Student: The target is a DUF2750 domain-containing protein from an unclassified Acinetobacter: MSDFIVTEQQIKAILALDGESRYRHFIKEVVGKDEIWVLGTEDSWHLVGDENEDELLPIWPAKEYVQLYADSRNILDAKPFSVSLEDFMLKHVEGLLDDNLGIAVFMTPDGAGTTPSLKQFVGDI

The starting minibinder is: GEPSFRVRVRFLSAAEREKALRELLRDLERVRVALDEFLRYPKSDPDYSDFRREIFRVALRLIERKYRRRGLLDDDAAARIRELRRAVDER

Backbone model:
Amino acid sequence: MSDFIVTEQQIKAILALDGESRYRHFIKEVVGKDEIWVLGTEDSWHLVGDENEDELLPIWPAKEYVQLYADSRNILDAKPFSVSLEDFMLKHVEGLLDDNLGIAVFMTPDGAGTTPSLKQFVGDI
Amino acid sequence: GEPSFRVRVRFLSAAEREKALRELLRDLERVRVALDEFLRYPKSDPDYSDFRREIFRVALRLIERKYRRRGLLDDDAAARIRELRRAVDER
């Protein structure tokens, strides 16, 4: 059962921030809650990419933002999924490095997001 | 003045504490296994990098913080974390 529900007002305010401010909010939230949210299942996470086939793992600070993104993109075969921050570091950052994948932090329903290098991201945690 | 605030400190039962300590040890064992694998790379290997070493430092800091907040970071747990940090830094 969820212990925290992000209000509609909070969602609107956060989504209205610029990319740098959303990124800073993301970092504060995931460090404070010890969790990162993704779209997918335990074994298969949704990736996004550009026309150059560079693939990025989108990550969010809370379930509600993942659902808004999925709804806006009509993604029906995936669900919000949380991972502890230490598991993300130990397991998934290593996997991203091995597969030459990046991250897209806090993608909005409009498709905006921040794409730091993995090195920058780990240093910001 | 200020409103009075009563905080009831809740202590884990023995069974709850034991379960939480097993979780801590499991988290630390996952770090140890991954670190042991990393440390087997030759130093000339591109995968033997300062960045991959930093990932272990961050993971250990996060585990330490998580269990300190839960009141589970006793002297033995702290010593285990220090051993892992030493292993990260010595190579």
């Amino acid at each position: 059962m969820s212990d925290f529900i992000v209000t509609e007002q909070q969602i609107k305010a956060i989504l209205a921030l610029d990319g740098e401010s959303r990124y800073r909010h993301f970092i504060k939230e995931v460090v404070g809650k010890d969790e990162i949210w993704v779209l997918g299942t335990e074994d298969s996470w949704h990736l996004v990419g550009d026309e150059n086939e560079d693939e990025l793992l989108p990550i969010w600070p809370a379930k509600e933002y993942v659902q808004l993104y999925a709804d806006s993109r009509n993604i029906l075969d995936a669900k919000p999924f949380s991972v502890s921050l230490e598991d993300f570091m130990l397991k998934h950052v290593e996997g991203l490095l091995d597969d030459n994948l990046g991250i897209a932090v806090f993608m909005t329903p409009d498709g905006a997001g921040t794409t730091p290098s993995l090195k920058q991201f780990v240093g910001d945690i | 003045g200020e409103p009075s605030f009563r905080v009831r400190v809740r202590f884990l039962s023995a069974a709850e504490r034991e379960k939480a300590l097993r979780e801590l040890l499991r988290d630390l064992e996952r770090v140890r296994v991954a670190l042991d694998e990393f440390l087997r790379y030759p130093k000339s290997d591109p995968d033997y990098s300062d960045f991959r070493r930093e990932i272990f430092r961050v993971a250990l800091r996060l585990i330490e913080r998580k269990y300190r907040r839960r009141g589970l970071l006793d002297d033995d747990a702290a010593a285990r974390i220090r051993e892992l940090r030493r292993a990260v830094d010595e190579r």

Tutor: All the structures and effects discussed here come from a prediction model, and real binding may differ.

Student: What does F51→A do? The binder's F51, in helix 2, lies against target L97, L118, K119 and V122.

Tutor: Predicted binding is reduced. Alanine reaches only L97, probably leaving a largely hydrophobic patch uncovered. The starting design remains the baseline.

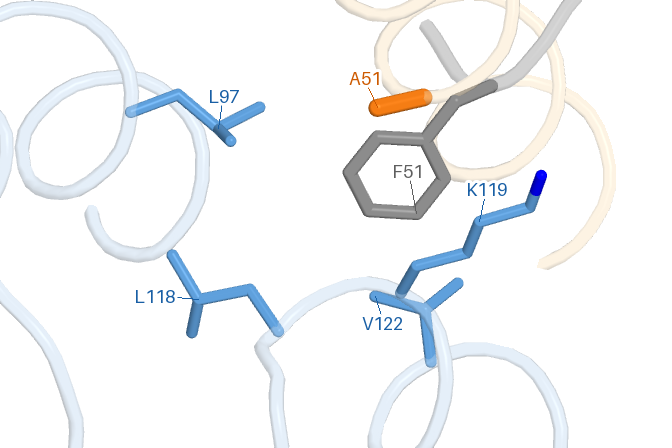
F51→A beside target L97, L118, K119 and V122, with the old side chain gray, the new one orange and target residues blue. These views use one predicted model apiece and draw its polar contacts as dashes; the description keeps to bonds found in a majority of the models.

Student: And F51→N, on that same patch?

Tutor: Predicted binding is weaker, and the model cannot place the binder reliably. A short polar amide is presumably a poor partner for leucine and valine.

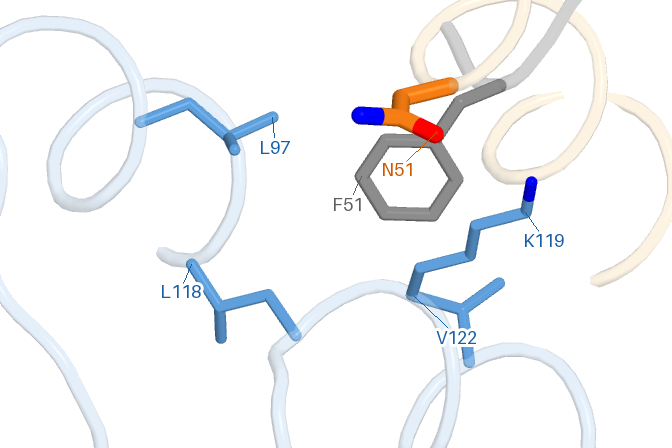
F51→N with target L97, L118, K119 and V122.

Student: What about F56→M + K66→E? Binder F56 rests on target L90, and K66 forms a salt bridge with target E86.

Tutor: This reduces predicted binding and leaves the pose uncertain. Glutamate may repel E86, and methionine may cover L90 less well, but their effects cannot be separated.

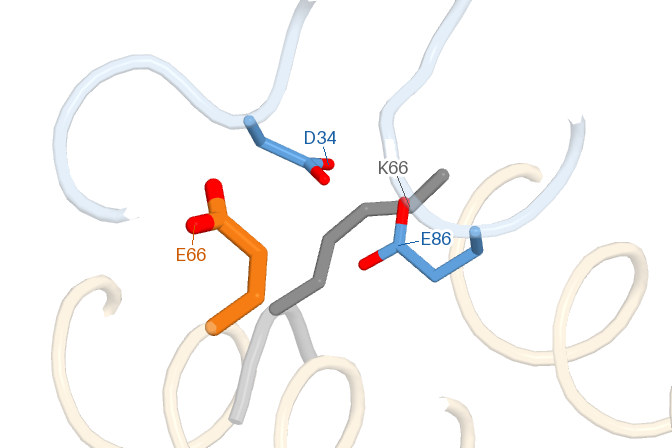
K66→E with target D34 and E86.

Student: Binder A59 also touches target L90. What happens with A59→F?

Tutor: Predicted binding is weaker. Phenylalanine adds contact with target E86, but binder I55 loses target M89 and binder R65 loses target V31. The rigid ring may push its neighbors out of position.

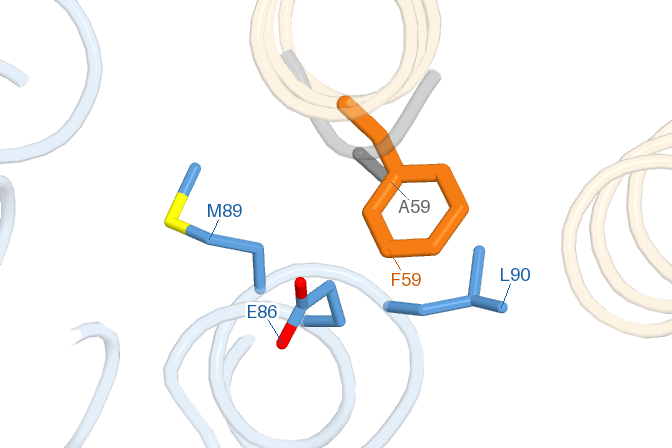
A59→F with target E86, M89 and L90.

Student: Next is S4→G + R65→S. Loop residue S4 has no lasting target contact, while R65 touches target V31 and hydrogen-bonds to its backbone.

Tutor: Predicted binding is essentially unchanged, so the baseline stays. Neither new residue engages the target, suggesting that the V31 contacts are dispensable.

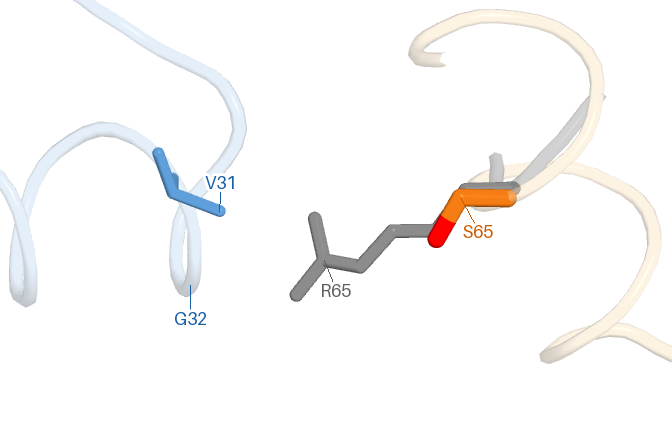
R65→S with target V31 and G32.

Student: How about K43→R, in a binder loop? The lysine makes no consistent contact with the target.

Tutor: Predicted binding is improved, making this the baseline. R43 forms a salt bridge with target D98, which binder R52 gives up. Arginine's longer reach and broad charged tip probably suit this acidic edge.

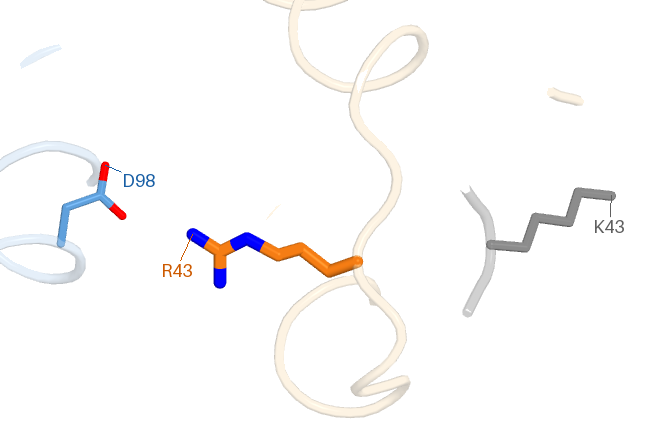
K43→R with target D98, the old binder overlaid on the new pose.

Student: Then comes R30→N + Y48→R + F51→L + E54→L. R30, in helix 1, pairs with target D87. Y48 touches target L97, F51 covers its hydrophobic patch, and E54 grazes target V122.

Tutor: Together they give stronger predicted binding, and all carry forward. R48 keeps L97 and adds salt bridges to target E94 and D98. L51 touches target K119 and V122, L54 settles against V122, and N30 only brushes D87. Better charge matching and hydrophobic cover plausibly help, though no single mutation can be credited.

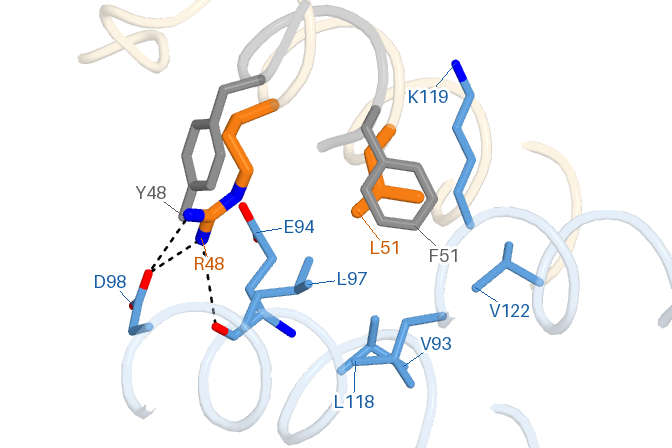
F51→L + Y48→R with target V93, E94, L97, D98, L118, K119 and V122.

Student: What does A59→M do, where the alanine sits against target L90?

Tutor: It improves predicted binding and joins the baseline. M59 contacts target E86 and M89, and binder N30 now hydrogen-bonds to E86. Flexible methionine may fill a space that phenylalanine fits awkwardly, although the surrounding binder has also changed.

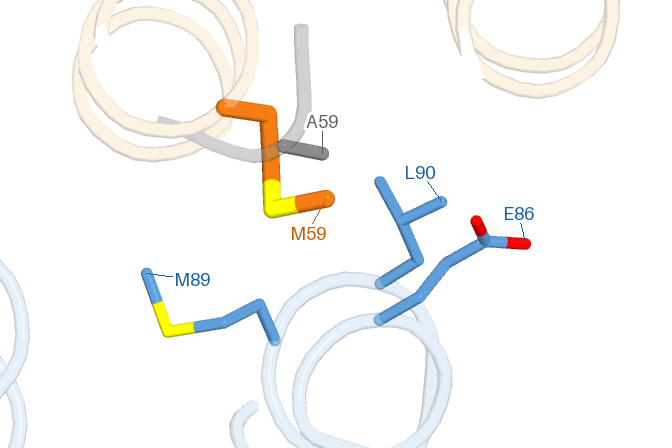
A59→M with target E86, M89 and L90.

Student: In this baseline, binder R43 pairs with target E94. What about R43→S?

Tutor: Predicted binding is reduced. Serine, short and uncharged, loses the salt bridge, which again suggests that a long positive side chain is useful here.

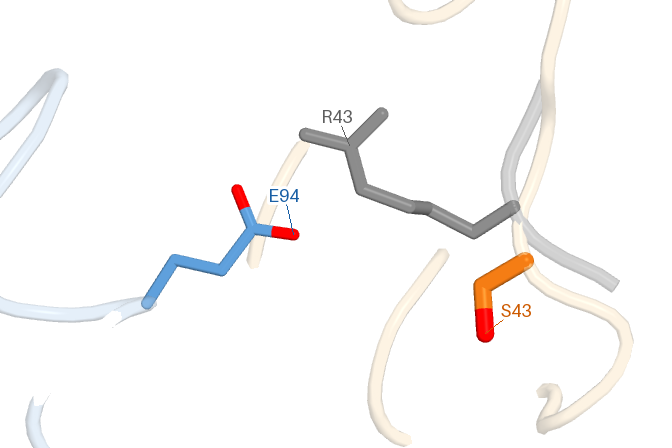
R43→S with target E94.

Student: And L21→R + V58→T + R65→S + K66→R? L21 and R65 have no regular target partner here. V58 touches target M89, V122 and I125, and K66 now pairs with target D34.

Tutor: Predicted binding is much weaker. T58 keeps valine's partners, R66 switches to the backbone of target V31, and R21 and S65 stay unengaged. Binder R43 and R48 lose their salt bridges. That may contribute, but the contacts don't reveal which mutation is responsible.

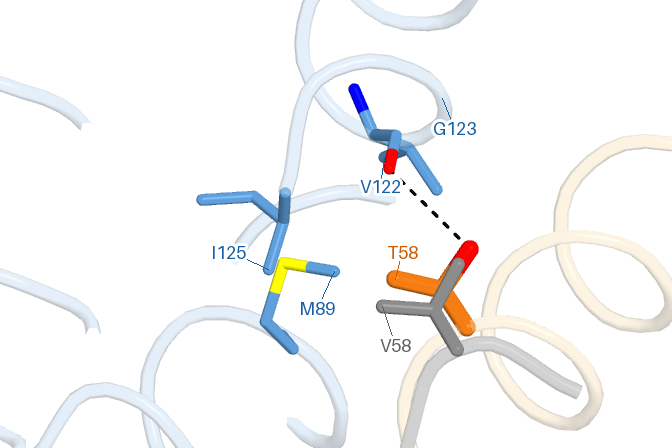
V58→T with target M89, V122, G123 and I125.

Student: What about R52→N + I55→Q? R52 forms a salt bridge with target E94 and hydrogen-bonds to target L90's backbone. I55 sits among target M89, V93 and V122.

Tutor: Predicted binding is sharply reduced. N52 hydrogen-bonds to E94, and Q55 to the backbone of M89 while still touching V93 and V122. Those bonds may not repay the cost of losing a charge pair and burying a polar group.

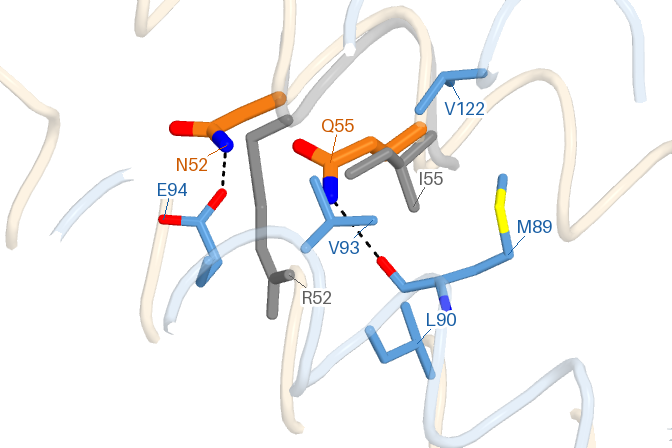
I55→Q + R52→N with target M89, L90, V93, E94 and V122.

Student: Next is L51→F + R52→L + I55→V + M59→L. On the target, L51 touches K119 and V122, R52 holds E94 and L90, I55 meets M89, V93 and V122, and M59 meets E86 and M89.

Tutor: The result is weaker predicted binding. F51 covers more surface and L59 adds target L90, but L52 cannot pair with E94's charge and V55 loses V93. Binder N30 and F56 also lose contacts. Wider coverage at one spot apparently need not improve the overall fit.

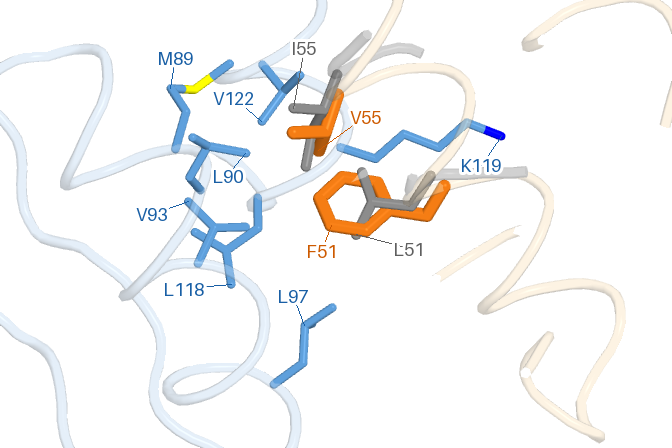
L51→F + I55→V with target M89, L90, V93, L97, L118, K119 and V122.

Student: What if the only mutation is L51→A, at the leucine touching target K119 and V122?

Tutor: Predicted binding is reduced. Alanine merely skims target L97, so this position again seems to need hydrophobic bulk.

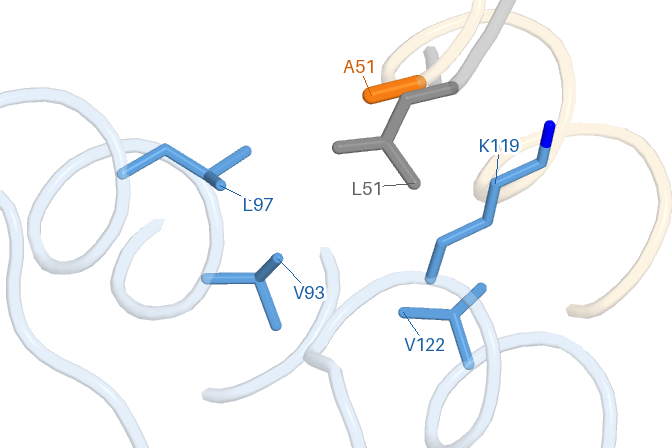
L51→A with target V93, L97, K119 and V122.

Student: And N30→D + L51→Y? N30 hydrogen-bonds to target E86, and L51 lies on target K119 and V122.

Tutor: Predicted binding is far weaker, with no dependable pose. Aspartate could repel E86, and tyrosine could bury its hydroxyl in a hydrophobic patch. Either or both may be responsible.

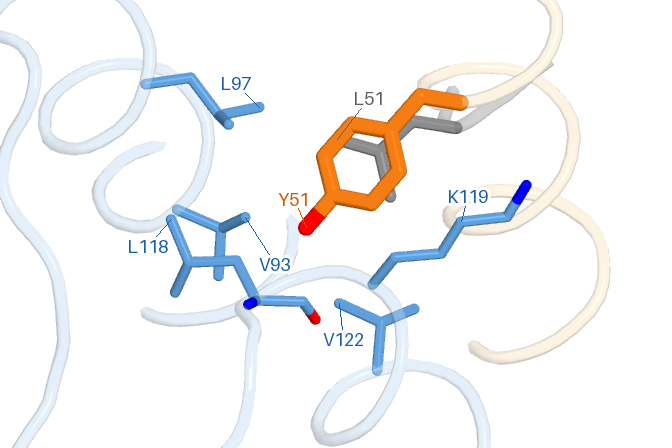
L51→Y with target V93, L97, L118, K119 and V122.

Student: How does R52→L + I55→V + V58→T + K66→R fare? R52 holds target E94 and L90, I55 and V58 share target M89 and V122, and K66 pairs with target D34.

Tutor: Predicted binding is about the same, and the baseline stands. L52 touches E94 without a salt bridge, V55 trades target V93 for L90, T58 loses V122, and R66 makes only glancing contact. Binder R48 picks up E94, perhaps compensating. These mutations are tolerated together, so the earlier losses cannot simply be blamed on them.

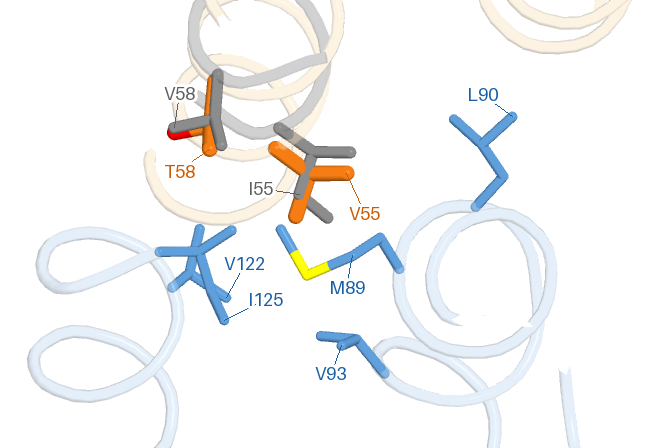
I55→V + V58→T with target M89, L90, V93, V122 and I125.

Student: What about V58→A, where valine contacts target M89, V122 and I125?

Tutor: That weakens predicted binding. Alanine hardly reaches those residues, and binder L54 slips off V122. Threonine has valine's branched shape, so size may matter more here than being strictly nonpolar.

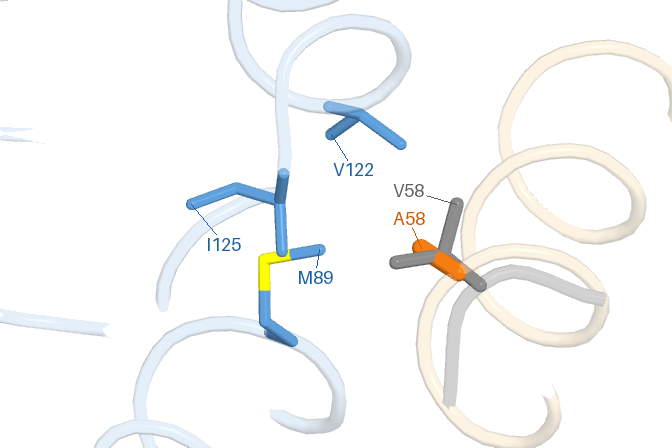
V58→A with target M89, V122 and I125.

Student: Now D27→S + I55→V. D27, in helix 1, lies near the similarly charged target E86, while I55 touches target M89, V93 and V122.

Tutor: Predicted binding is stronger, and this becomes the baseline. S27 hydrogen-bonds to E86. V55 exchanges V93 for target L90, while binder L51 extends to target V93 and L118. Relieving charge repulsion is a plausible reason, though neither mutation appears alone.

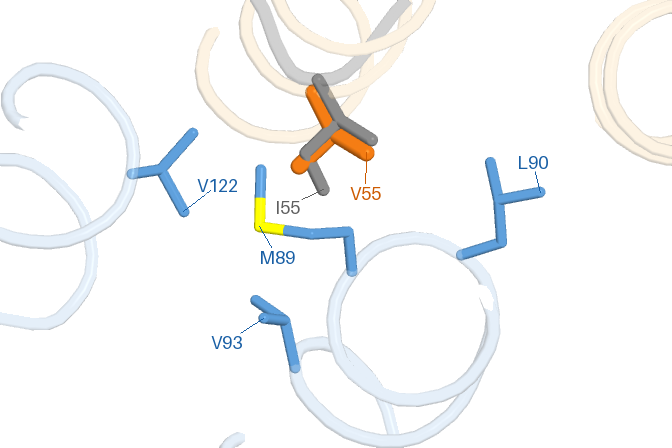
I55→V with target M89, L90, V93 and V122.

Student: What does F56→L do, where the ring rests on target L90?

Tutor: Predicted binding is reduced. Leucine scarcely reaches L90, and binder R52 loses its hydrogen bond to that residue's backbone. The broader ring probably steadies this region.

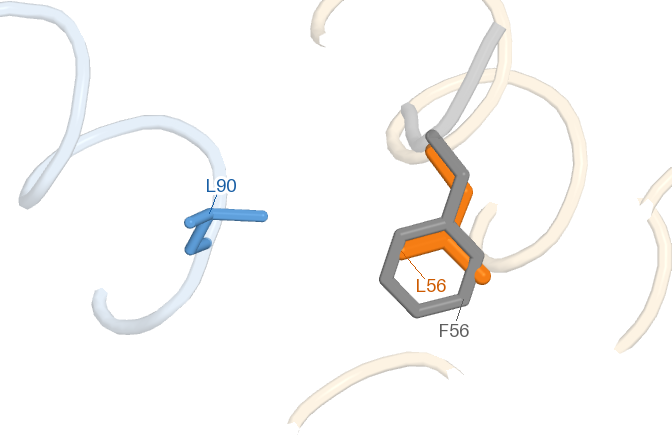
F56→L with target L90.

Student: Which design is best overall?

Tutor: The baseline carrying D27→S + R30→N + K43→R + Y48→R + F51→L + E54→L + I55→V + A59→M. Its predicted binding is much stronger than the starting design's, and its interface is modelled with confidence: GEPSFRVRVRFLSAAEREKALRELLRSLENVRVALDEFLRYPRSDPDRSDLRRLVFRVMLRLIERKYRRRGLLDDDAAARIRELRRAVDER

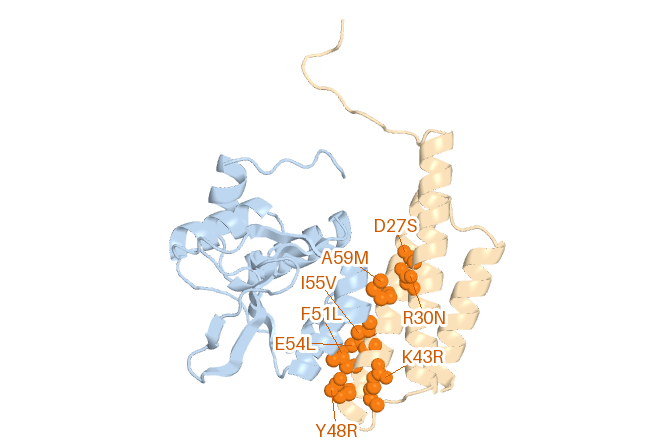
The final complex, with the target pale blue, the binder pale orange and side chains that differ from the start as orange spheres.

Student: So what does this target want from a binder?

Tutor: The predictions favor a hydrophobic face on helix 2, covering target M89, L90, V93, L118, V122 and I125. That means a sizable nonpolar residue such as leucine at binder position 51, valine or isoleucine at 55, phenylalanine at 56, a branched side chain at 58 and methionine at 59, with L54 and L62 alongside.

Around that face, they favor arginines at binder positions 43, 48 and 52 for target E94 and D98, although R52 can be replaced in one combination. Neutral hydrogen-bonding residues at 27 and 30 suit target E86.

They disfavor alanine at 51 or 58, asparagine at 51, leucine at 56, phenylalanine at 59 and serine at 43. Glutamine at 55 and negative charge near E86 also look best avoided, though that evidence comes only from combined mutations.